# Substitutions in a nanobody against a thioredoxin domain-containing protein

The target was a thioredoxin domain-containing protein from Burkholderiales.

Target sequence: MMITRRHWIASLLLPAMPVPGKTPTFASNFEGAMLQDQEGRPFRLAALAGKSILYNFVYTGCSTVCPMQTRVLAEVQQGLAAKVRDQVHFVSVSLDPRNDSPMVLKAFALRMGADLAHWSFVTGRPSDIERVADQLRLFKATPEARRPDDHATSLWLADREGRLIQRYPGNPPDPARLVSELTQLQTLALPR

Starting nanobody, numbered sequentially along the chain: QVQLVESGGGSVQAGGSLRLSCVASGDTSSVKVFGWFRQAPGKEREGVAALRTDDGAPYYADSVKGRFTVSLDNAKNTVYLQMNSLKPEDTALYYCAAQNLSFINYVNPRLYRYWGQGTQVTVSA

Modelled complex:
């Protein structure tokens, strides 16, 4: 006998192949998004060209991870020598743009001790933020089932050319490692 | 300070093999990633292979995957690049490089602090 069967159905189509020959930047995940900073000004990642960028994702209504993570990142920022701070920018992107207005984000940032000369808190259209979150797989659940503590807590570091060069744990972040690696990154020479 | 010295380059017919060596000296315990890069005349330097020193995890560029193998002999502080099934397009000056941070973009030469002088590989049709 027999039984049955196990079938198989081969996948009907191959997965989409990546586009060859182009190295995407981390910033490309935001293409087409209309973003604002905590001052209500249009926010463009291109204005940060030439800086190393540390990204995280937040919303101000979260009581578990976001306040702790943001306070630790403020400690990291304060631990950087001024020369390093001038070459590094922090970008915190809201995952709750309907409730995280520029004014709300600015109040949150100041409560957490952020230096807004070198740190942008960013919001945008809900549909743009949802697209970014989907591209980065920041949530496991569908939008309807999301909870405040479901989102990815990782920190992402992009180099001065916008390429992703590290992910760090963000629950909690390691401030000594972040200060050390952000500082050492600025001392690397160009290849001969 | 870490010093890197490559050897093992040379001329070979297409389909042949070469093994490159890179001897590291100095503060070798600080090295977190070894990388192999290559540069053909008139082209940008490109990452070929890399190896993490903590767990031995390798990386390979798509153009060499399955043909090249990177390995490390900790006792000799020597990293190797075994190059099999060589093609004329593999012709280049090959560089050994090292970073003292474990950044994940292994093909970015700007993340590597230490560099060797290079060893020439020439593959004849």
């Amino acid at each position: 006998m027999m039984i049955t069967r196990r079938h198989w159905i081969a996948s009907l189509l191959l997965p989409a192949m990546p586009v060859p020959g182009k190295t995407p930047t981390f910033a490309s995940n935001f293409e087409g998004a209309m973003l604002q900073d905590q001052e209500g000004r249009p926010f463009r990642l291109a204005a940060l060209a030439g800086k190393s960028i540390l990204y995280n994702f937040v919303y101000t209504g979260c009581s578990t991870v976001c306040p702790m993570q943001t306070r630790v990142l403020a400690e990291v920022q304060q631990g950087l020598a001024a020369k390093v701070r001038d070459q590094v920018h922090f970008v915190s992107v809201s995952l709750d743009p309907r409730n995280d207005s520029p004014m709300v984000l600015k109040a949150f940032a100041l409560r957490m001790g952020a230096d807004l000369a070198h740190w942008s808190f960013v919001t945008g259209r809900p549909s743009d933020i949802e697209r970014v979150a989907d591209q980065l797989r920041l949530f496991k659940a569908t939008p309807e089932a999301r909870r405040p503590d479901d989102h990815a807590t990782s920190l992402w570091l992009a180099d001065r050319e916008g390429r992703l060069i590290q992910r760090y744990p963000g629950n909690p972040p390691d401030p000594a490692r972040l200060v050390s690696e952000l500082t050492q990154l600025q001392t690397l020479a160009l290849p001969r | 300070q870490v010093q890197l010295v490559e050897s093992g380059g040379g001329s070979v017919q297409a389909g042949g093999s070469l093994r490159l060596s890179c001897v590291a000296s100095g503060d070798t315990s600080s090295v977190k990633v070894f990388g192999w890069f290559r540069q053909a005349p008139g082209k940008e330097r490109e990452g070929v292979a890399a190896l993490r020193t903590d767990d031995g995890a390798p990386y390979y560029a798509d153009s060499v995957k399955g043909r090249f193998t990177v390995s490390l002999d900790n006792a000799k502080n020597t990293v190797y690049l075994q190059m099999n099934s060589l093609k004329p397009e593999d012709t280049a000056l090959y560089y050994c490089a090292a970073q003292n941070l474990s950044f994940i973009n292994y093909v970015n030469p700007r993340l590597y602090r230490y560099w060797g002088q290079g060893t020439q590989v020439t593959v004849s049709a």

All structures and effects on binding described here came from computation, and none was measured in an experiment.

## CDR3 contacts with the target's Gln184, Ile165 and Glu161

The first candidate changed asparagine 100 to tyrosine in the nanobody's CDR3 loop, and it scored far below the template (the best design so far, here the starting nanobody). Asn100 had formed a hydrogen bond with Gln184, on a target helix. With tyrosine, the complex could not be modelled with confidence. The large ring may have been unable to fit where the short amide reached its partner.

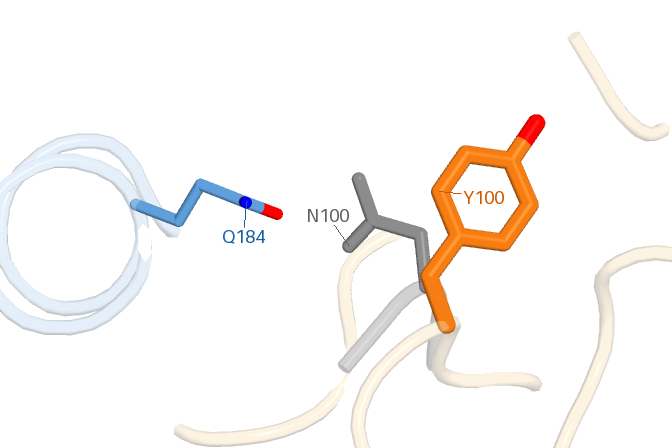
Asparagine 100 to tyrosine beside the target's Gln184, with the old side chain gray, the new one orange and target residues blue. The close-ups each come from a single predicted structure, whose polar contacts are dashed; the description keeps to bonds found in a majority of the models.

Changing asparagine 105 to alanine decreased the predicted affinity. Asn105 had rested against Ile165, on a target strand, and the alanine variant gave no reliable pose. A lone methyl group probably covered too little of that surface, and it also lacked the amide's capacity for hydrogen bonding.

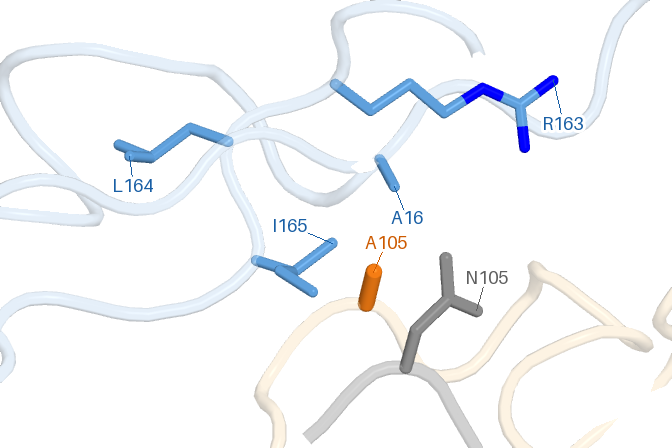
Asparagine 105 to alanine, with the target's Arg163, Leu164 and Ile165.

The substitution of arginine 110 to proline also scored below the template. Arg110 had lain against the target's Glu161 and Leu190 and formed a salt bridge with the glutamate. No dependable pose emerged for proline, which has neither the charge nor the reach for these contacts. It also restricts the backbone, so the lost salt bridge was only one possible cause.

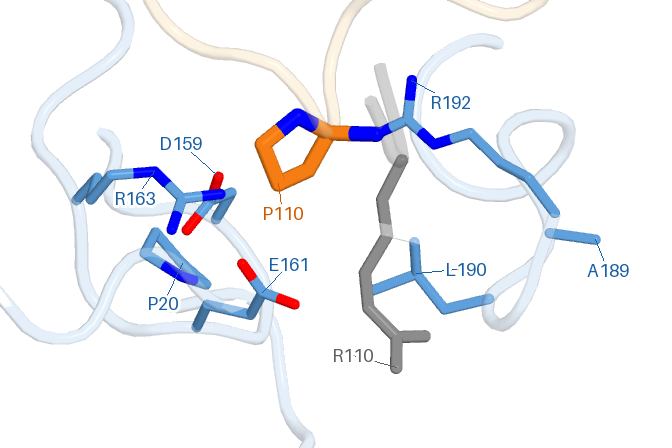
Arginine 110 to proline, with target residues including Asp159, Glu161, Arg163 and Leu190.

Proline 109 to alanine left the predicted affinity essentially unchanged. Alanine touched the target's Pro191 just as proline had, suggesting that a small nonpolar group was enough there. Elsewhere, the nanobody's framework Arg45 came near the like-charged Arg192 of the target. With no advantage to the substitution, the template kept Pro109.

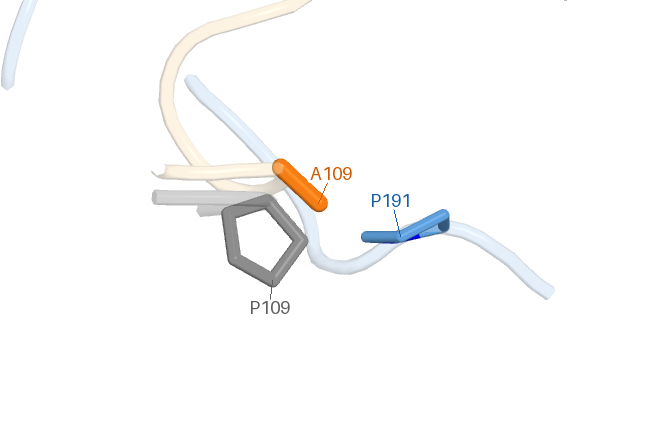
Proline 109 to alanine, next to the target's Pro191.

## Contacts along the target's strands and helix

A candidate changing serine 102 to alanine scored about level with the template and was not retained. Ser102 had hydrogen-bonded to the target's Gln166 through its backbone, and Ala102 did the same despite a shift in the pose. A main-chain bond can survive the loss of a side-chain hydroxyl, which probably explained the tolerance.

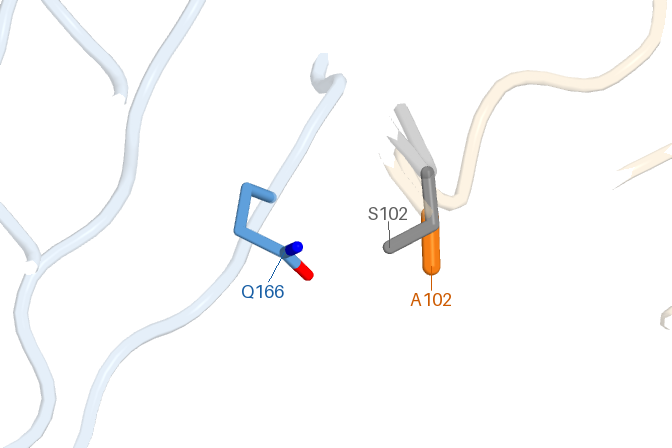
Serine 102 to alanine, beside the target's Gln166.

With arginine 113 to tyrosine, the predicted affinity decreased sharply. Arg113 had made two kinds of contact with the target helix, a hydrogen bond to Thr187 and packing against Leu188. The variant could not be placed reliably. Arginine's flexible chain and polar tip may have served both partners in a way that a rigid ring could not.

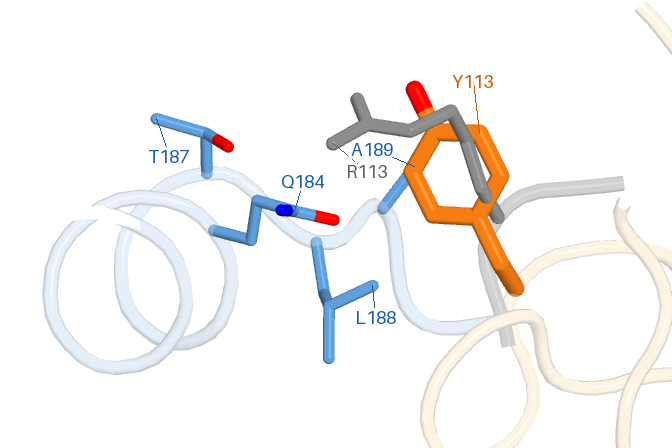
Arginine 113 to tyrosine, with the target's Gln184, Thr187 and Leu188.

Asparagine 108 to glutamate produced a candidate that scored below the template. Asn108 had formed a hydrogen bond with the target's Asp159, whereas the glutamate variant had no well-defined pose. Repulsion was a plausible cause, since the substitution put a negative charge near the target's acidic Asp159 and Glu161.

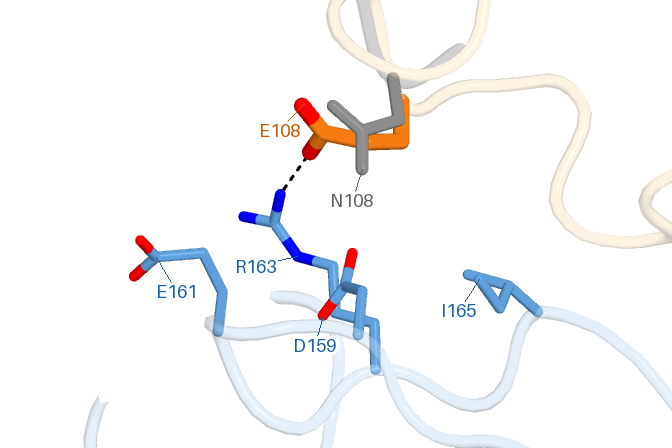
Asparagine 108 to glutamate, with the target's Asp159, Glu161, Arg163 and Ile165.

Changing leucine 101 to isoleucine increased the predicted affinity, and this candidate became the template. Both isomers lay against Glu181 and Gln184 of the target helix. The pose shifted, and the nanobody's Pro109 lost its contact with the target's Pro191. These contacts did not explain the gain, although isoleucine branches closer to the backbone and may have seated the loop differently.

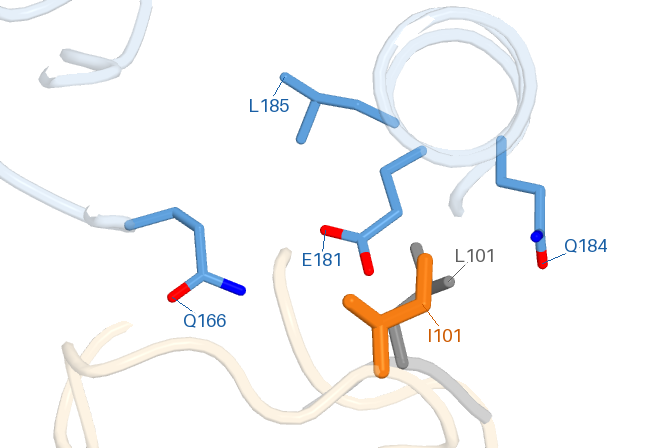
Leucine 101 to isoleucine, with the target's Gln166, Glu181, Gln184 and Leu185.

## Around the target's Arg163 and Ile165

On the Ile101 template, leucine 111 to asparagine caused a large decrease in predicted affinity. Leu111 had made a hydrophobic contact with the target's Ile165, and no trustworthy pose was found after the substitution. Asparagine is shorter and polar, so it probably offered a poor match for that nonpolar surface.

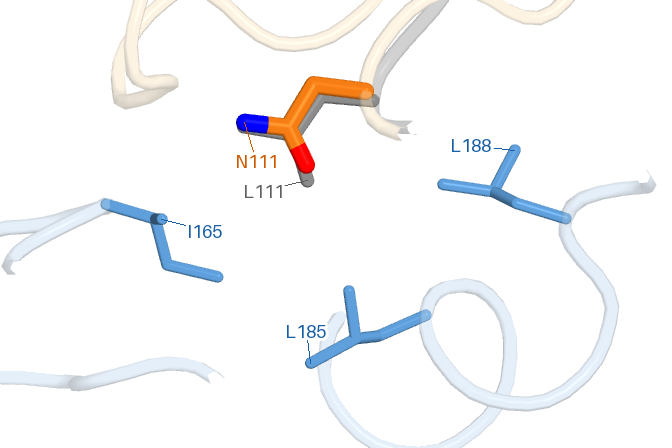
Leucine 111 to asparagine, overlaid on the template's pose, with the target's Ile165, Leu185 and Leu188.

A candidate with asparagine 105 to lysine scored far below the template. Where Asn105 had touched the target's Ile165, lysine left the binding arrangement uncertain. Its length, or its positive charge near the target's Arg163, may have been responsible. Together with the alanine result, this suggested that the site suited a neutral side chain of intermediate size.

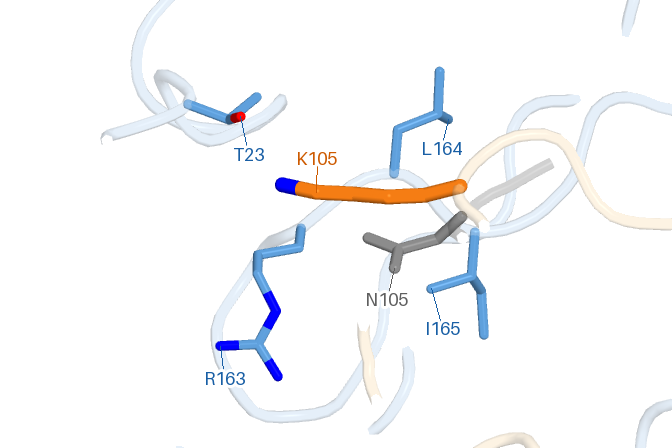
Asparagine 105 to lysine, overlaid on the template's pose, with the target's Arg163, Leu164 and Ile165.

Asparagine 108 to leucine scored above the template and was carried forward alongside Ile101. The hydrogen bond to the target's Asp159 disappeared, and Leu108 instead lay against the target's Arg163, whose side chain offers a stretch of hydrocarbon despite its charged tip. The nanobody's Asn105 also gained a hydrogen bond to the backbone of the target's Leu164. These new contacts apparently outweighed the lost bond. Since both glutamate and leucine had replaced the amide, their opposite outcomes suggested that the character of the replacement mattered more than keeping Asp159 as a partner.

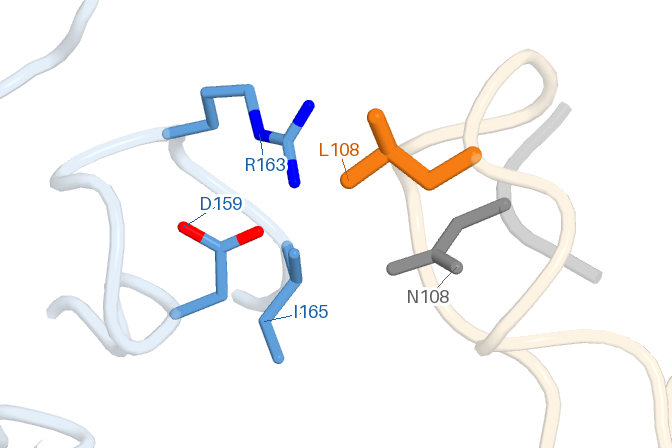
Asparagine 108 to leucine, with the target's Asp159, Arg163 and Ile165.

## Side chains facing the target's 164–166 and 181–188 segments

Reverting isoleucine 101 to leucine, with Leu108 now present, decreased the predicted affinity. Ile101 had contacted the target's Glu181 and Gln184, but leucine reached only Gln184. The nanobody's Phe103 also lost touch with the target's Leu188. Isoleucine was thus preferred with either residue at position 108, perhaps because its shape held the loop more closely against the helix.

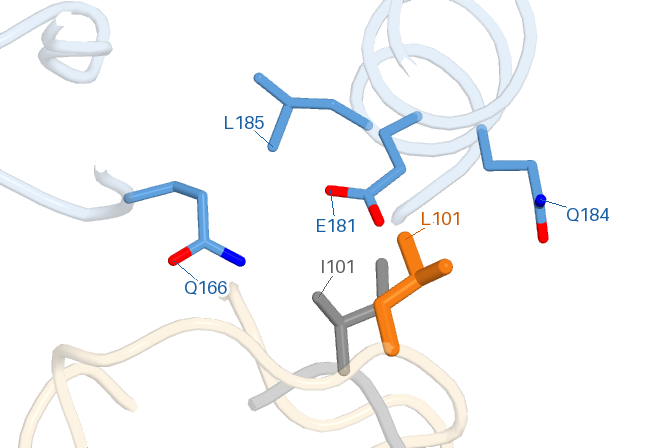
Isoleucine 101 to leucine, with the target's Gln166, Glu181, Gln184 and Leu185.

The candidate with isoleucine 104 to serine scored far below the template. Ile104 had fitted against the target's Leu164 and Gln166 while forming a backbone-to-backbone hydrogen bond with the target's Ile165. Serine kept that bond and added others to the Ile165 backbone and to Gln166, but gave up the packing. The nanobody's Phe103 separated from the target's Leu188, and its Arg110 moved away from the like-charged Arg160 of the target. Neither the added bonds nor the eased repulsion appeared to repay the loss of nonpolar contact.

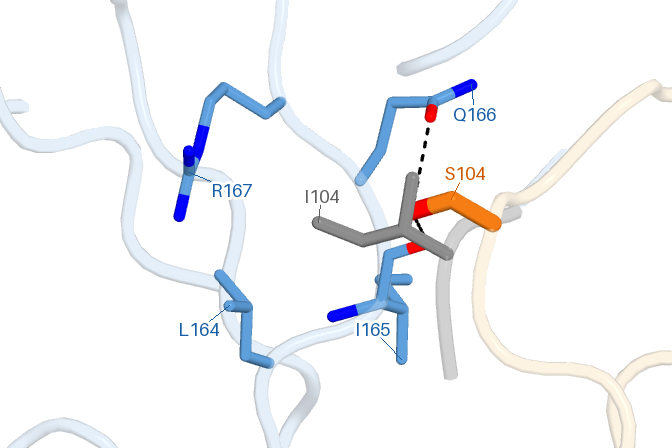
Isoleucine 104 to serine, with the target's Leu164, Ile165, Gln166 and Arg167.

Predicted affinity decreased when the substitution was leucine 111 to valine. Valine still touched the target's Ile165, but the pose shifted, and the nanobody's Phe103 gained contact with the target's Gln166 while losing Leu188. The penalty was milder than asparagine had incurred on the earlier template. This suggested that position 111 needed both a hydrophobic side chain and the reach of leucine.

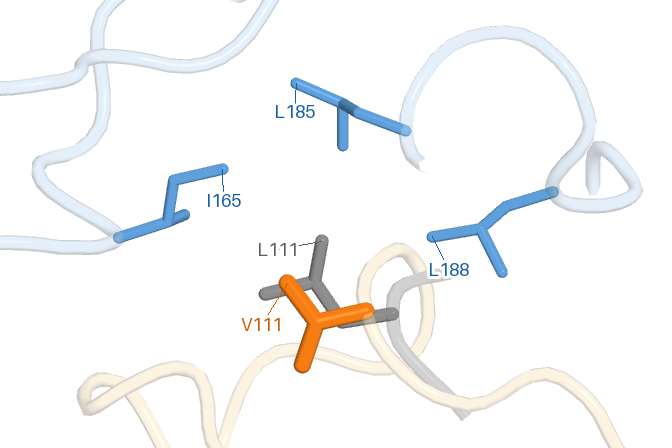
Leucine 111 to valine, with the target's Ile165, Leu185 and Leu188.

Phenylalanine 103 to leucine brought a steep decrease in predicted affinity. The ring had spanned the target's Ile165, Leu185 and Leu188, linking strand and helix, whereas leucine only grazed Ile165 and Gln166. The nanobody's Ile101 picked up a contact with the target's Leu185, but its Asn105 lost the hydrogen bond to the target's Leu164 backbone. Leucine, though hydrophobic, seemed too small to cover this patch.

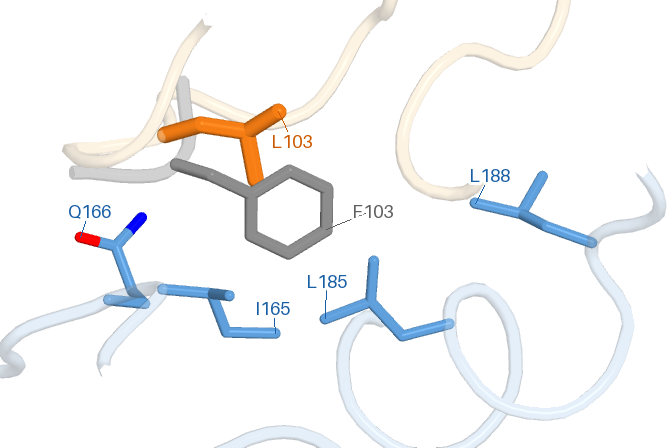
Phenylalanine 103 to leucine, with the target's Ile165, Gln166, Leu185 and Leu188.

Changing isoleucine 104 to aspartate gave a candidate scoring far below the template. Aspartate preserved the main-chain bond with the target's Ile165, still touched Gln166 and added hydrogen bonds to it, but no longer lay against Leu164. Elsewhere in the nanobody, Asn105 gained a main-chain bond with the target's Ile165, Ser102 lost its bond to Gln166, and Phe103 exchanged Leu188 for Gln166. Serine and aspartate had both given up Leu164 and disturbed Phe103, which pointed to a need for hydrophobic bulk at position 104.

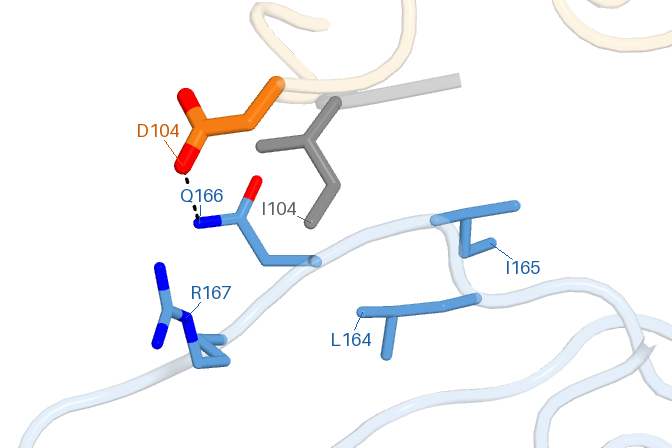
Isoleucine 104 to aspartate, with the target's Leu164, Ile165, Gln166 and Arg167.

## The interface as a whole

The best design carried two substitutions, leucine 101 to isoleucine and asparagine 108 to leucine. It scored far above the starting nanobody, although its interface was predicted with only moderate confidence.

Final sequence: QVQLVESGGGSVQAGGSLRLSCVASGDTSSVKVFGWFRQAPGKEREGVAALRTDDGAPYYADSVKGRFTVSLDNAKNTVYLQMNSLKPEDTALYYCAAQNISFINYVLPRLYRYWGQGTQVTVSA

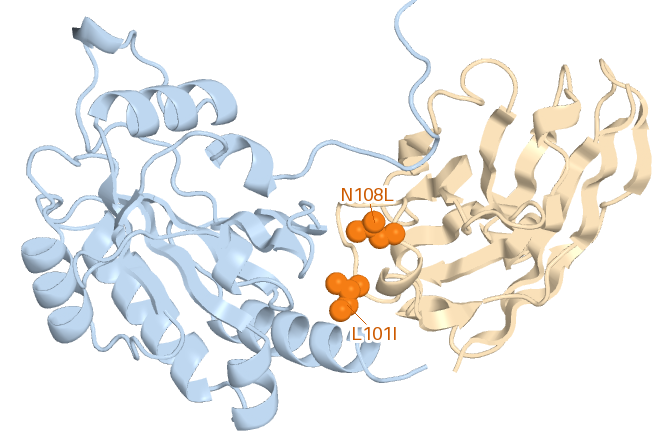
The final complex, with the target pale blue, the nanobody pale orange and the side chains that differ from the start shown as orange spheres.

The predictions favored a CDR3 loop that covered the target's Leu164 and Ile165 and the helix face from Glu181 to Leu188. In the nanobody, this meant a large aromatic ring at 103, isoleucine at 101 and 104, and leucine at 111, with another leucine at 108 against the target's Arg163. The contact between the nanobody's Phe103 and the target's Leu188 may have been a useful sign of good seating, since several lower-scoring candidates lost it.

Among the nanobody's polar residues, the predictions favored keeping small neutral amides at 100 and 105, for the target's Gln184 and Leu164 backbone, and arginines at 110 and 113, for its Glu161 and Thr187. Arg110 did remain close to the target's like-charged Arg160 and Arg163. Nanobody positions 102 and 109 tolerated alanine.

The changes to avoid in the nanobody, by these predictions, were tyrosine at 100 or 113, alanine or lysine at 105, negative charge at 108, proline at 110, and smaller or polar replacements among the hydrophobic residues at 103, 104 and 111. On this target, extra hydrogen bonds at position 104 did not make up for lost hydrophobic packing.